Biochemist: The target is an N-acetyltransferase domain-containing protein from Phycisphaerae: MKPIVVTAEDCYALRSTVLRPNQPKENWTFDTDSDKRALHMALQDDNDDIVAVVSILPETHVDCEGCPWRLRSMAVREDLHGDGLGSMLITAVLGKLNEGVWCTARKHVEGFYLKHGFNTVGKEFMMNNMPHVRMMKLFTPSQNDDA

The starting antibody Fv, numbered sequentially along each chain, is: VH: DVQLQESGPSLVKPSQTLSLTCSVTGDSITNDNWSWIRKFPGNRLEYMGYVTFLGFTVYNPSLKSRISITRDTSKNQYYLDLNSVTTEDTATYYCANADGEYWGQGTLVTVSA VL: DIVLTQSPATLSVTPGNSVSLSCRASQSISSKLHWYQQKSHESPRLLIKAASERLSGIPSRFSGSGSGTDFTLSINSVETEDFGMYFCQQDYSLPYTFGGGTKLEIK

Structure prediction before any mutation:
Amino acid sequence: MKPIVVTAEDCYALRSTVLRPNQPKENWTFDTDSDKRALHMALQDDNDDIVAVVSILPETHVDCEGCPWRLRSMAVREDLHGDGLGSMLITAVLGKLNEGVWCTARKHVEGFYLKHGFNTVGKEFMMNNMPHVRMMKLFTPSQNDDA
Amino acid sequence: DVQLQESGPSLVKPSQTLSLTCSVTGDSITNDNWSWIRKFPGNRLEYMGYVTFLGFTVYNPSLKSRISITRDTSKNQYYLDLNSVTTEDTATYYCANADGEYWGQGTLVTVSA
Amino acid sequence: DIVLTQSPATLSVTPGNSVSLSCRASQSISSKLHWYQQKSHESPRLLIKAASERLSGIPSRFSGSGSGTDFTLSINSVETEDFGMYFCQQDYSLPYTFGGGTKLEIK
Repeated sequence: MKPIVVTAEDCYALRSTVLRPNQPKENWTFDTDSDKRALHMALQDDNDDIVAVVSILPETHVDCEGCPWRLRSMAVREDLHGDGLGSMLITAVLGKLNEGVWCTARKHVEGFYLKHGFNTVGKEFMMNNMPHVRMMKLFTPSQNDDA
Repeated sequence: DVQLQESGPSLVKPSQTLSLTCSVTGDSITNDNWSWIRKFPGNRLEYMGYVTFLGFTVYNPSLKSRISITRDTSKNQYYLDLNSVTTEDTATYYCANADGEYWGQGTLVTVSA
Repeated sequence: DIVLTQSPATLSVTPGNSVSLSCRASQSISSKLHWYQQKSHESPRLLIKAASERLSGIPSRFSGSGSGTDFTLSINSVETEDFGMYFCQQDYSLPYTFGGGTKLEIK
């Protein structure tokens, strides 16, 4: 499988079924989905069915300075969890970013983002009856050699 | 105030590579997605593909592996290369932002021996 | 690929009359349908985005409607400057595609 650019609408099925089951469309669609600087990426199986999605949206957070991008709605079809598909998508996106990125992650997947170079920001909080954490990854294009 | 301008040859021989440049002024090409669109004789439009604000590319499958869209952010330009052209590639070529809000003037490229 | 079928292919009209141009998609494209005008010797000009959103600077005599598979561009009281080609385009699914166009010409 190879990551491809898709539309926001191509992401809806997995956003709905994996991330926000039985919720109205307003809970898994975003105003920034249609922004010029929104990127939606997917993986397809052999039948061209979308099996994993991720979005990069032009959204900021006050606690995540240097991060004009939000990574949002990372979802992998449940029967394919553990096959490295999420890592494939996030690696492709992070390889093209030239500025920082932040996300709000469910606490139980914090380790996935830590593995990909994100750091936790602040304390965990409850959202939709689940613990969440805010996370960020800074971009240091020229001078990260001193760290 | 965004303006786009195509440049490149107006005549290309069959089997050669058609290469065009789009120069963008009034905004950084890192702020939008940028497309190539062509209009054939007979008024048929084809969306050839685009390059995203992060440099990912999307190509029309009808062009198979013949198409390449690249960009140079330091020059604020993006490019079309179409390999192995035939007379069927004769068209007016437009650069535009992907949402179609800004267009170049178009450049007629004729493919003939 | 999503096929957009425009009808009629040619529409002859006397200035001052109103017209409707049709675009039909081969599958539902929600409201991801856009209308362009192209006059002779000019680049395409986006008139209507997302089926019904008129762009700034587009005269109010232009309006768009429809969703799903059937879309209409209406021109209320056609002016002489309106003659030319009109294209619909979808961005619901890749690759993006255009309709075959409707030529609006003077009767």

Structural biologist: All the structures and outcomes here are computed predictions, unverified by measurement.

Biochemist: The first trial changes VH Phe53 to Asn and VH Glu101 to Tyr. How would you characterise the impact on the bound state?

Structural biologist: It is predicted to be greatly destabilised. In the starting design, Phe53 in CDR-H2 rests against target Arg37, Ala38, Leu39 and Trp69, while Glu101 in CDR-H3 forms a salt bridge with target Lys36. The mutant has no reliable modelled position on the target. Losing either the hydrophobic ring or the charge could be responsible. The starting design remains the current lead.

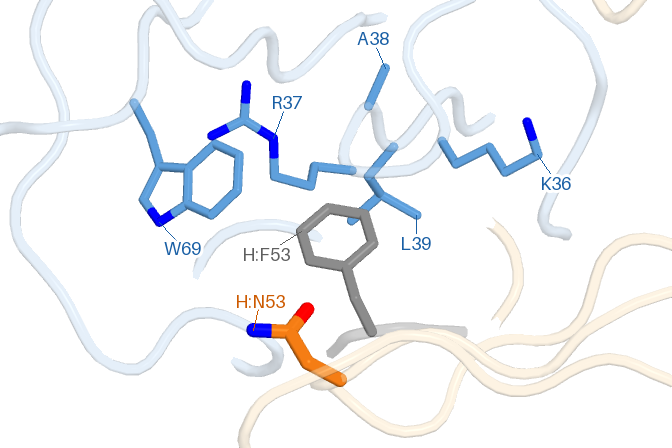
VH Phe53 to Asn is shown near target Lys36, Arg37, Ala38, Leu39 and Trp69, with the old side chain gray, the new one orange and target residues blue. Only one of the repeated predictions is pictured each time, with dashes for its possible hydrogen bonds; the text counts only contacts that most of the models share.

Biochemist: How would binding shift with VH Asn31 to Tyr and VH Glu101 to Tyr?

Structural biologist: It would likely weaken. Position 31 in CDR-H1 only grazes target Lys36 and Arg37 with either side chain. Tyr101 finds no lasting contact to replace the glutamate's salt bridge, and VH Asp99 also loses its bridge to Lys36. Poorer charge pairing is a plausible cause, and neither mutation is kept.

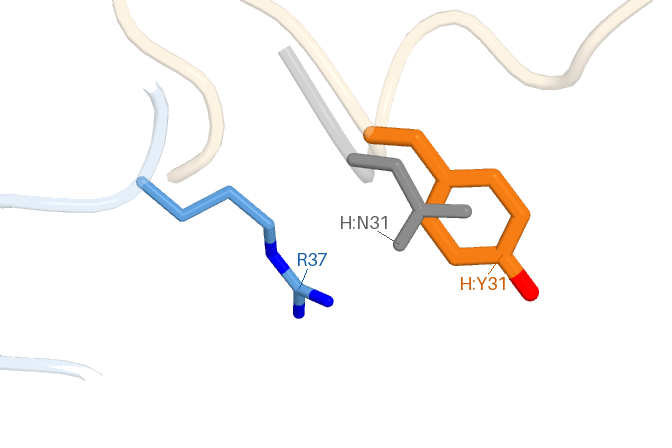
VH Asn31 to Tyr is shown beside target Arg37.

Biochemist: Is binding impaired by VH Thr30 to Leu with VH Asn31 to Leu?

Structural biologist: Yes, it is predicted to be impaired. These CDR-H1 positions lie at the rim of the interface. Leu30 loses threonine's faint contact with target Arg37, Leu31 merely brushes target Lys36 and Arg37, and the VH Asp99 salt bridge disappears. Greasy side chains seem to gain nothing beside these charged residues, so the current lead stands.

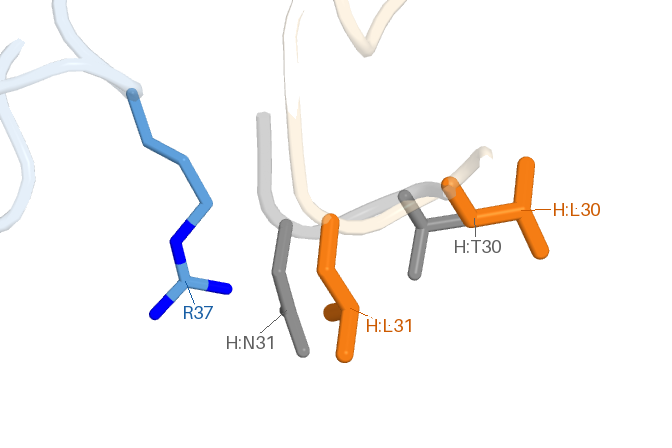
VH Thr30 to Leu and VH Asn31 to Leu are shown near target Arg37.

Biochemist: Predict the direction in which VH Phe53 to Glu with VL Tyr96 to Lys shifts affinity.

Structural biologist: Downward; affinity likely drops sharply. No dependable complex emerges, so the new contacts are unknown. Glutamate may sound suited to target Arg37, but the ring it replaces also covers target Leu39 and Trp69, where burying a charge would be costly. Lys96 adds another charge in CDR-L3, where tyrosine just reached target Thr7. Both are discarded.

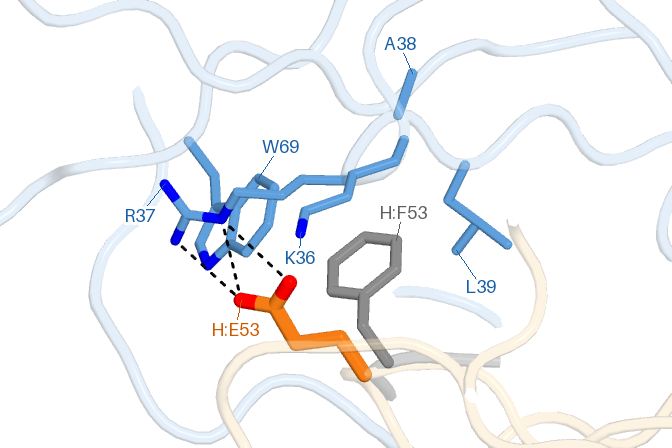
VH Phe53 to Glu is shown with target Lys36, Arg37, Ala38, Leu39 and Trp69.

Biochemist: If VH Ala98 to Arg and VL Ser93 to His were the only differences from the current lead, would binding remain the same?

Structural biologist: No, it is predicted to increase. Neither original residue has a persistent target contact. His93 in CDR-L3 reaches further than serine and hydrogen-bonds to Asp10 on a target helix, while Arg98 in CDR-H3 skims target Asp35 and Lys36. The hydrogen bond is the more obvious explanation, but the mutations are not tested apart. Both enter the current lead.

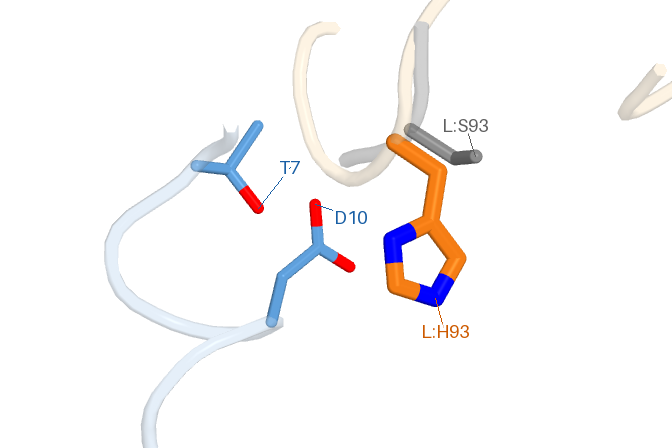
VL Ser93 to His is shown with target Thr7 and Asp10.

Biochemist: What do VH Asp99 to Val and VL Asp91 to Thr do to the bound state?

Structural biologist: They are expected to destabilise it severely. Asp99 in CDR-H3 pairs with target Lys36, which valine cannot do, while Asp91 in CDR-L3 has only a marginal contact with target Thr7. The mutant cannot be placed with confidence, so the damage cannot be traced to either site. Both aspartates stay.

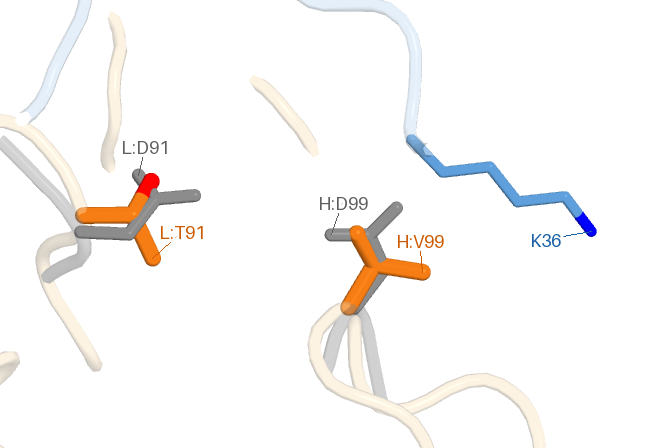
VH Asp99 to Val and VL Asp91 to Thr are shown with target Lys36.

Biochemist: How would binding shift with VH Phe53 to Leu alone?

Structural biologist: It would probably weaken. Leucine still leans on target Arg37 but gives up Ala38, Leu39 and Trp69. The salt bridges from VH Asp99 and Glu101 to target Lys36 go too. Hydrophobicity alone appears insufficient: the broad, flat ring may both span this patch and hold the neighbouring loops in register. Phe53 is retained.

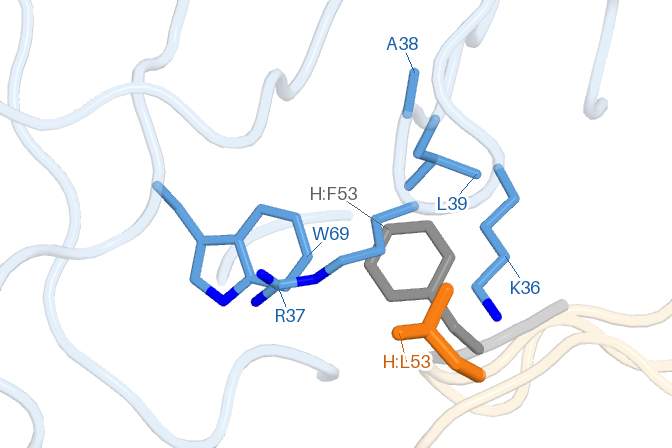
VH Phe53 to Leu is shown against target Lys36, Arg37, Ala38, Leu39 and Trp69.

Biochemist: Is binding impaired by VH Asp32 to Tyr with VH Val58 to Ser?

Structural biologist: Yes, heavily, according to the prediction. Asp32 in CDR-H1 lies along target Lys36 and pairs with its charge, and Val58 in CDR-H2 meets target Val5. Tyrosine is bulky and neutral, and serine offers little hydrophobic surface. No credible binding arrangement is found, and the current lead is unchanged.

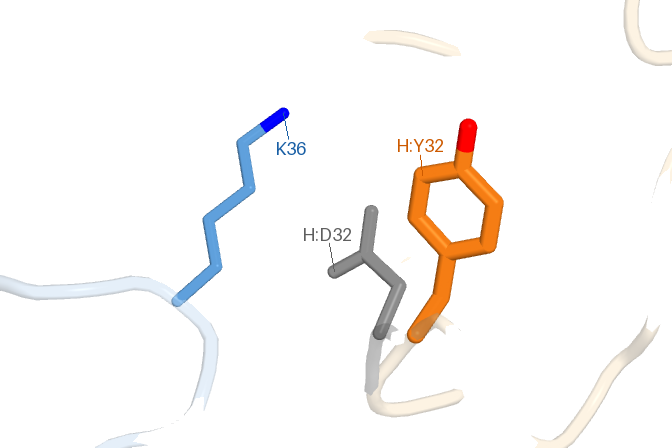
VH Asp32 to Tyr is shown beside target Lys36.

Biochemist: Which way does affinity move with VH Asp32 to Gln and VL Lys32 to Ala?

Structural biologist: Downward; it likely falls a long way. Neutral Gln32 keeps only a glancing contact with target Lys36. In CDR-L1, alanine has neither the reach nor the charge to maintain lysine's salt bridge with target Glu9. Each chain thus loses an ion pair, which probably explains the fall. Neither mutation goes forward.

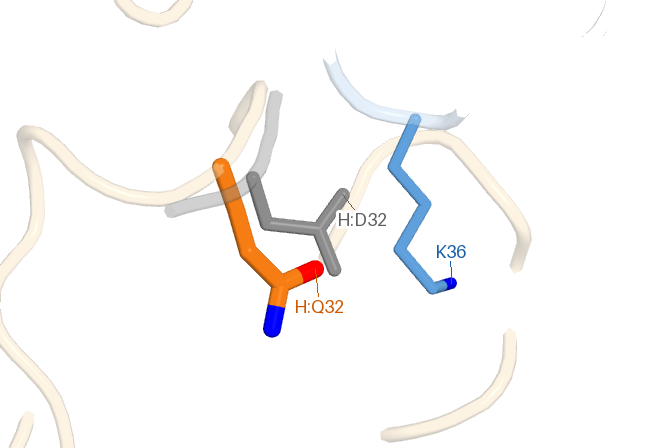
VH Asp32 to Gln is shown beside target Lys36.

Biochemist: With VL Asp91 to Ser and VL Tyr96 to Arg as the only differences, would binding remain the same?

Structural biologist: Yes, it is predicted to stay about the same. Ser91 grazes target Thr7 as aspartate did, while Arg96 loses tyrosine's light touch there. The VH Asp99 bridge to target Lys36 also disappears, so its absence does not always signal weaker predicted binding. With no clear gain, the current lead stays.

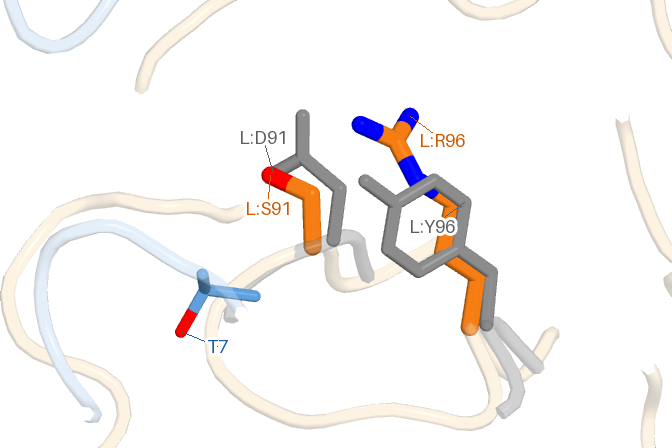
VL Asp91 to Ser and VL Tyr96 to Arg are shown near target Thr7.

Biochemist: How do VH Phe53 to Thr and VH Gly55 to Glu affect the bound state?

Structural biologist: It is predicted to be strongly destabilised. Of the ring's partners, threonine keeps only target Arg37. Glu55, also in CDR-H2, hardly meets target Lys96, just like glycine, and forms no salt bridge. VH Leu54 picks up target Leu39, but VL Tyr92 loses its backbone hydrogen bond to target Thr7, and VL Leu94 leaves target Val6. This suggests a disturbance across the interface, and both mutations are dropped.

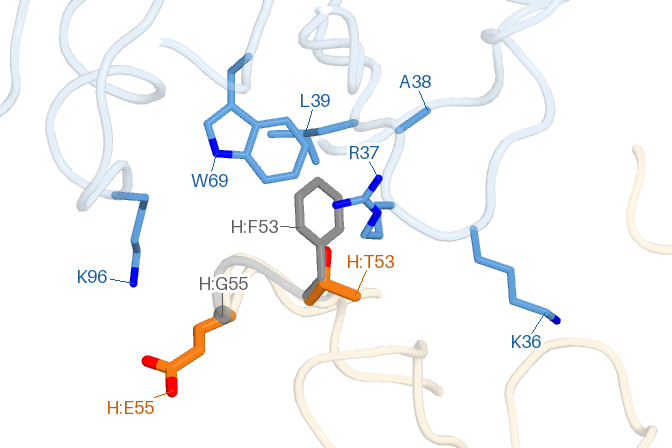
VH Phe53 to Thr and VH Gly55 to Glu are shown with target Lys36, Arg37, Ala38, Leu39, Trp69 and Lys96.

Biochemist: How would binding shift with VH Asp32 to Tyr and VH Asp99 to Glu?

Structural biologist: It would likely weaken greatly. Both aspartates pair with target Lys36 in the current lead, and the mutant's placement is too uncertain to read contacts from. Glu99 preserves the charge with a longer reach, while Tyr32 removes it. Tyr32 is suspect, having accompanied a large predicted loss before, but it is never tested alone. Neither is kept.

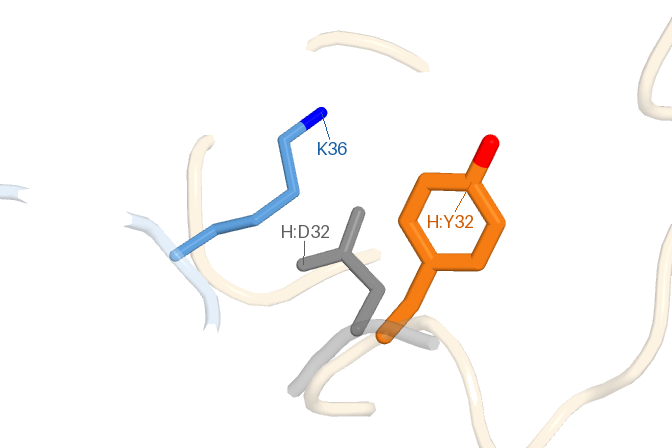
VH Asp32 to Tyr is shown with target Lys36.

Biochemist: Is binding impaired by VH Asp32 to Glu with VH Asn97 to Ala?

Structural biologist: Yes, the prediction is that it suffers. Glu32 preserves both the close contact and the salt bridge with target Lys36. However, Ala97 in CDR-H3 loses asparagine's slight contact with that lysine, and the VH Asp99 bridge goes. The predicted loss is milder than in trials with a neutral residue at VH 32, suggesting that charge helps, although the accompanying mutations differ. The current lead holds.

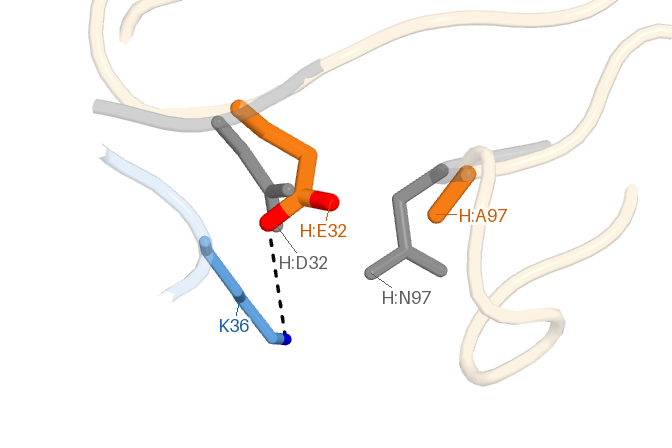
VH Asp32 to Glu and VH Asn97 to Ala are shown around target Lys36.

Biochemist: Predict the direction in which VL Tyr96 to Phe shifts affinity.

Structural biologist: Upward; affinity likely rises. Tyrosine only skims target Thr7, whereas phenylalanine settles against it. VL Lys32 also lies closer along target Glu9, in addition to its salt bridge. The sole chemical change is removal of a hydroxyl, which presumably lets the ring sit more snugly. Phe96 joins the current lead.

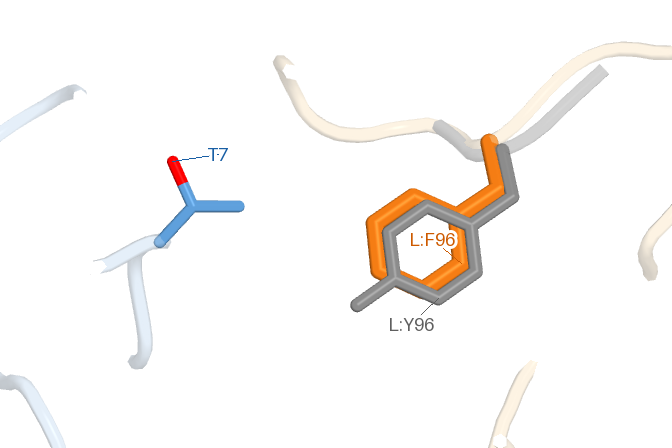
VL Tyr96 to Phe is shown beside target Thr7.

Biochemist: If VH Tyr50 to Met and VL Leu94 to Phe were the only differences, would binding remain the same?

Structural biologist: No, it is expected to increase. Leu94 in CDR-L3 contacts target Val6, but the larger ring stretches across Val5, Val6 and Thr7. Met50 in CDR-H2 stays at the fringe of target Val5, like tyrosine, and VH Thr52 now nestles against that valine. Fuller coverage of this target loop probably helps, though the credit cannot be divided. Both are carried forward.

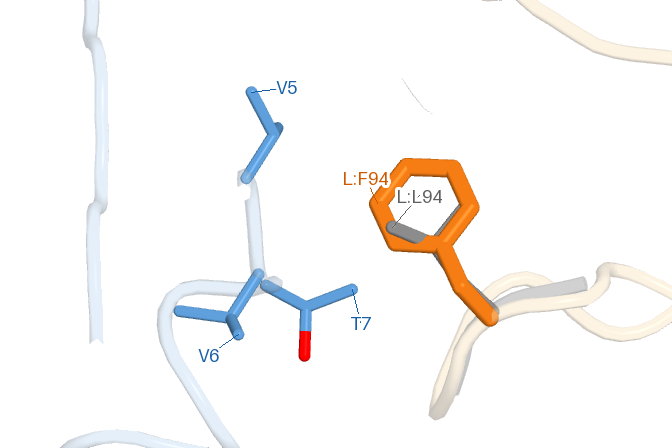
VL Leu94 to Phe is shown against target Val5, Val6 and Thr7.

Biochemist: Which design is best overall?

Structural biologist: That last one, which combines VH Tyr50 to Met and Ala98 to Arg with VL Ser93 to His, Leu94 to Phe and Tyr96 to Phe. It is predicted to bind far better than the start, with a confidently modelled interface: VH: DVQLQESGPSLVKPSQTLSLTCSVTGDSITNDNWSWIRKFPGNRLEYMGMVTFLGFTVYNPSLKSRISITRDTSKNQYYLDLNSVTTEDTATYYCANRDGEYWGQGTLVTVSA VL: DIVLTQSPATLSVTPGNSVSLSCRASQSISSKLHWYQQKSHESPRLLIKAASERLSGIPSRFSGSGSGTDFTLSINSVETEDFGMYFCQQDYHFPFTFGGGTKLEIK

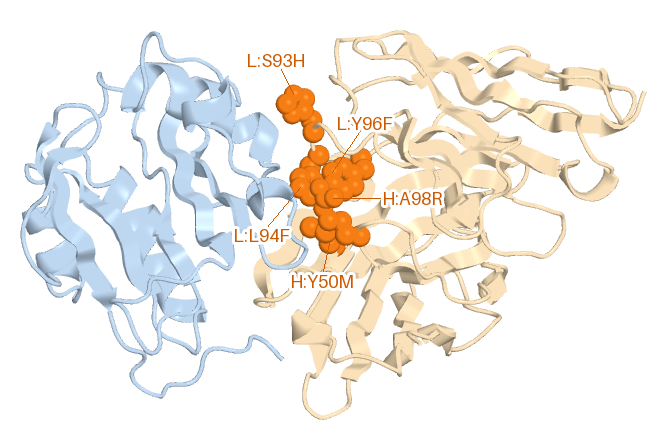
The whole final complex is shown with the target pale blue, the binder pale orange and the side chains that differ from the start as orange spheres.

Biochemist: So what does this target want from a binder?

Structural biologist: The predictions favor acidic side chains around target Lys36, supplied by VH Asp32, Asp99 and Glu101, with VH Asn33 hydrogen-bonding to its backbone. They favor an aromatic ring at VH 53, covering target Arg37 to Leu39 and Trp69. Nearby, VH Thr52, Leu54, Phe56 and Val58 together cover a largely hydrophobic surface that includes target Val5, Leu39, Met41 and Leu97.

On VL, they favor phenylalanines at 94 and 96 against target Val5 to Thr7, along with Tyr92's backbone hydrogen bond to Thr7. The target's acidic helix suits a positive charge at VL 32 for Glu9 and a hydrogen-bonding histidine at VL 93 for Asp10.

Though most of the evidence comes from paired mutations, the predictions argue against shrinking or charging VH Phe53, neutralising the partners of target Lys36 and Glu9, or putting bulky hydrophobic residues at VH 30 and 31.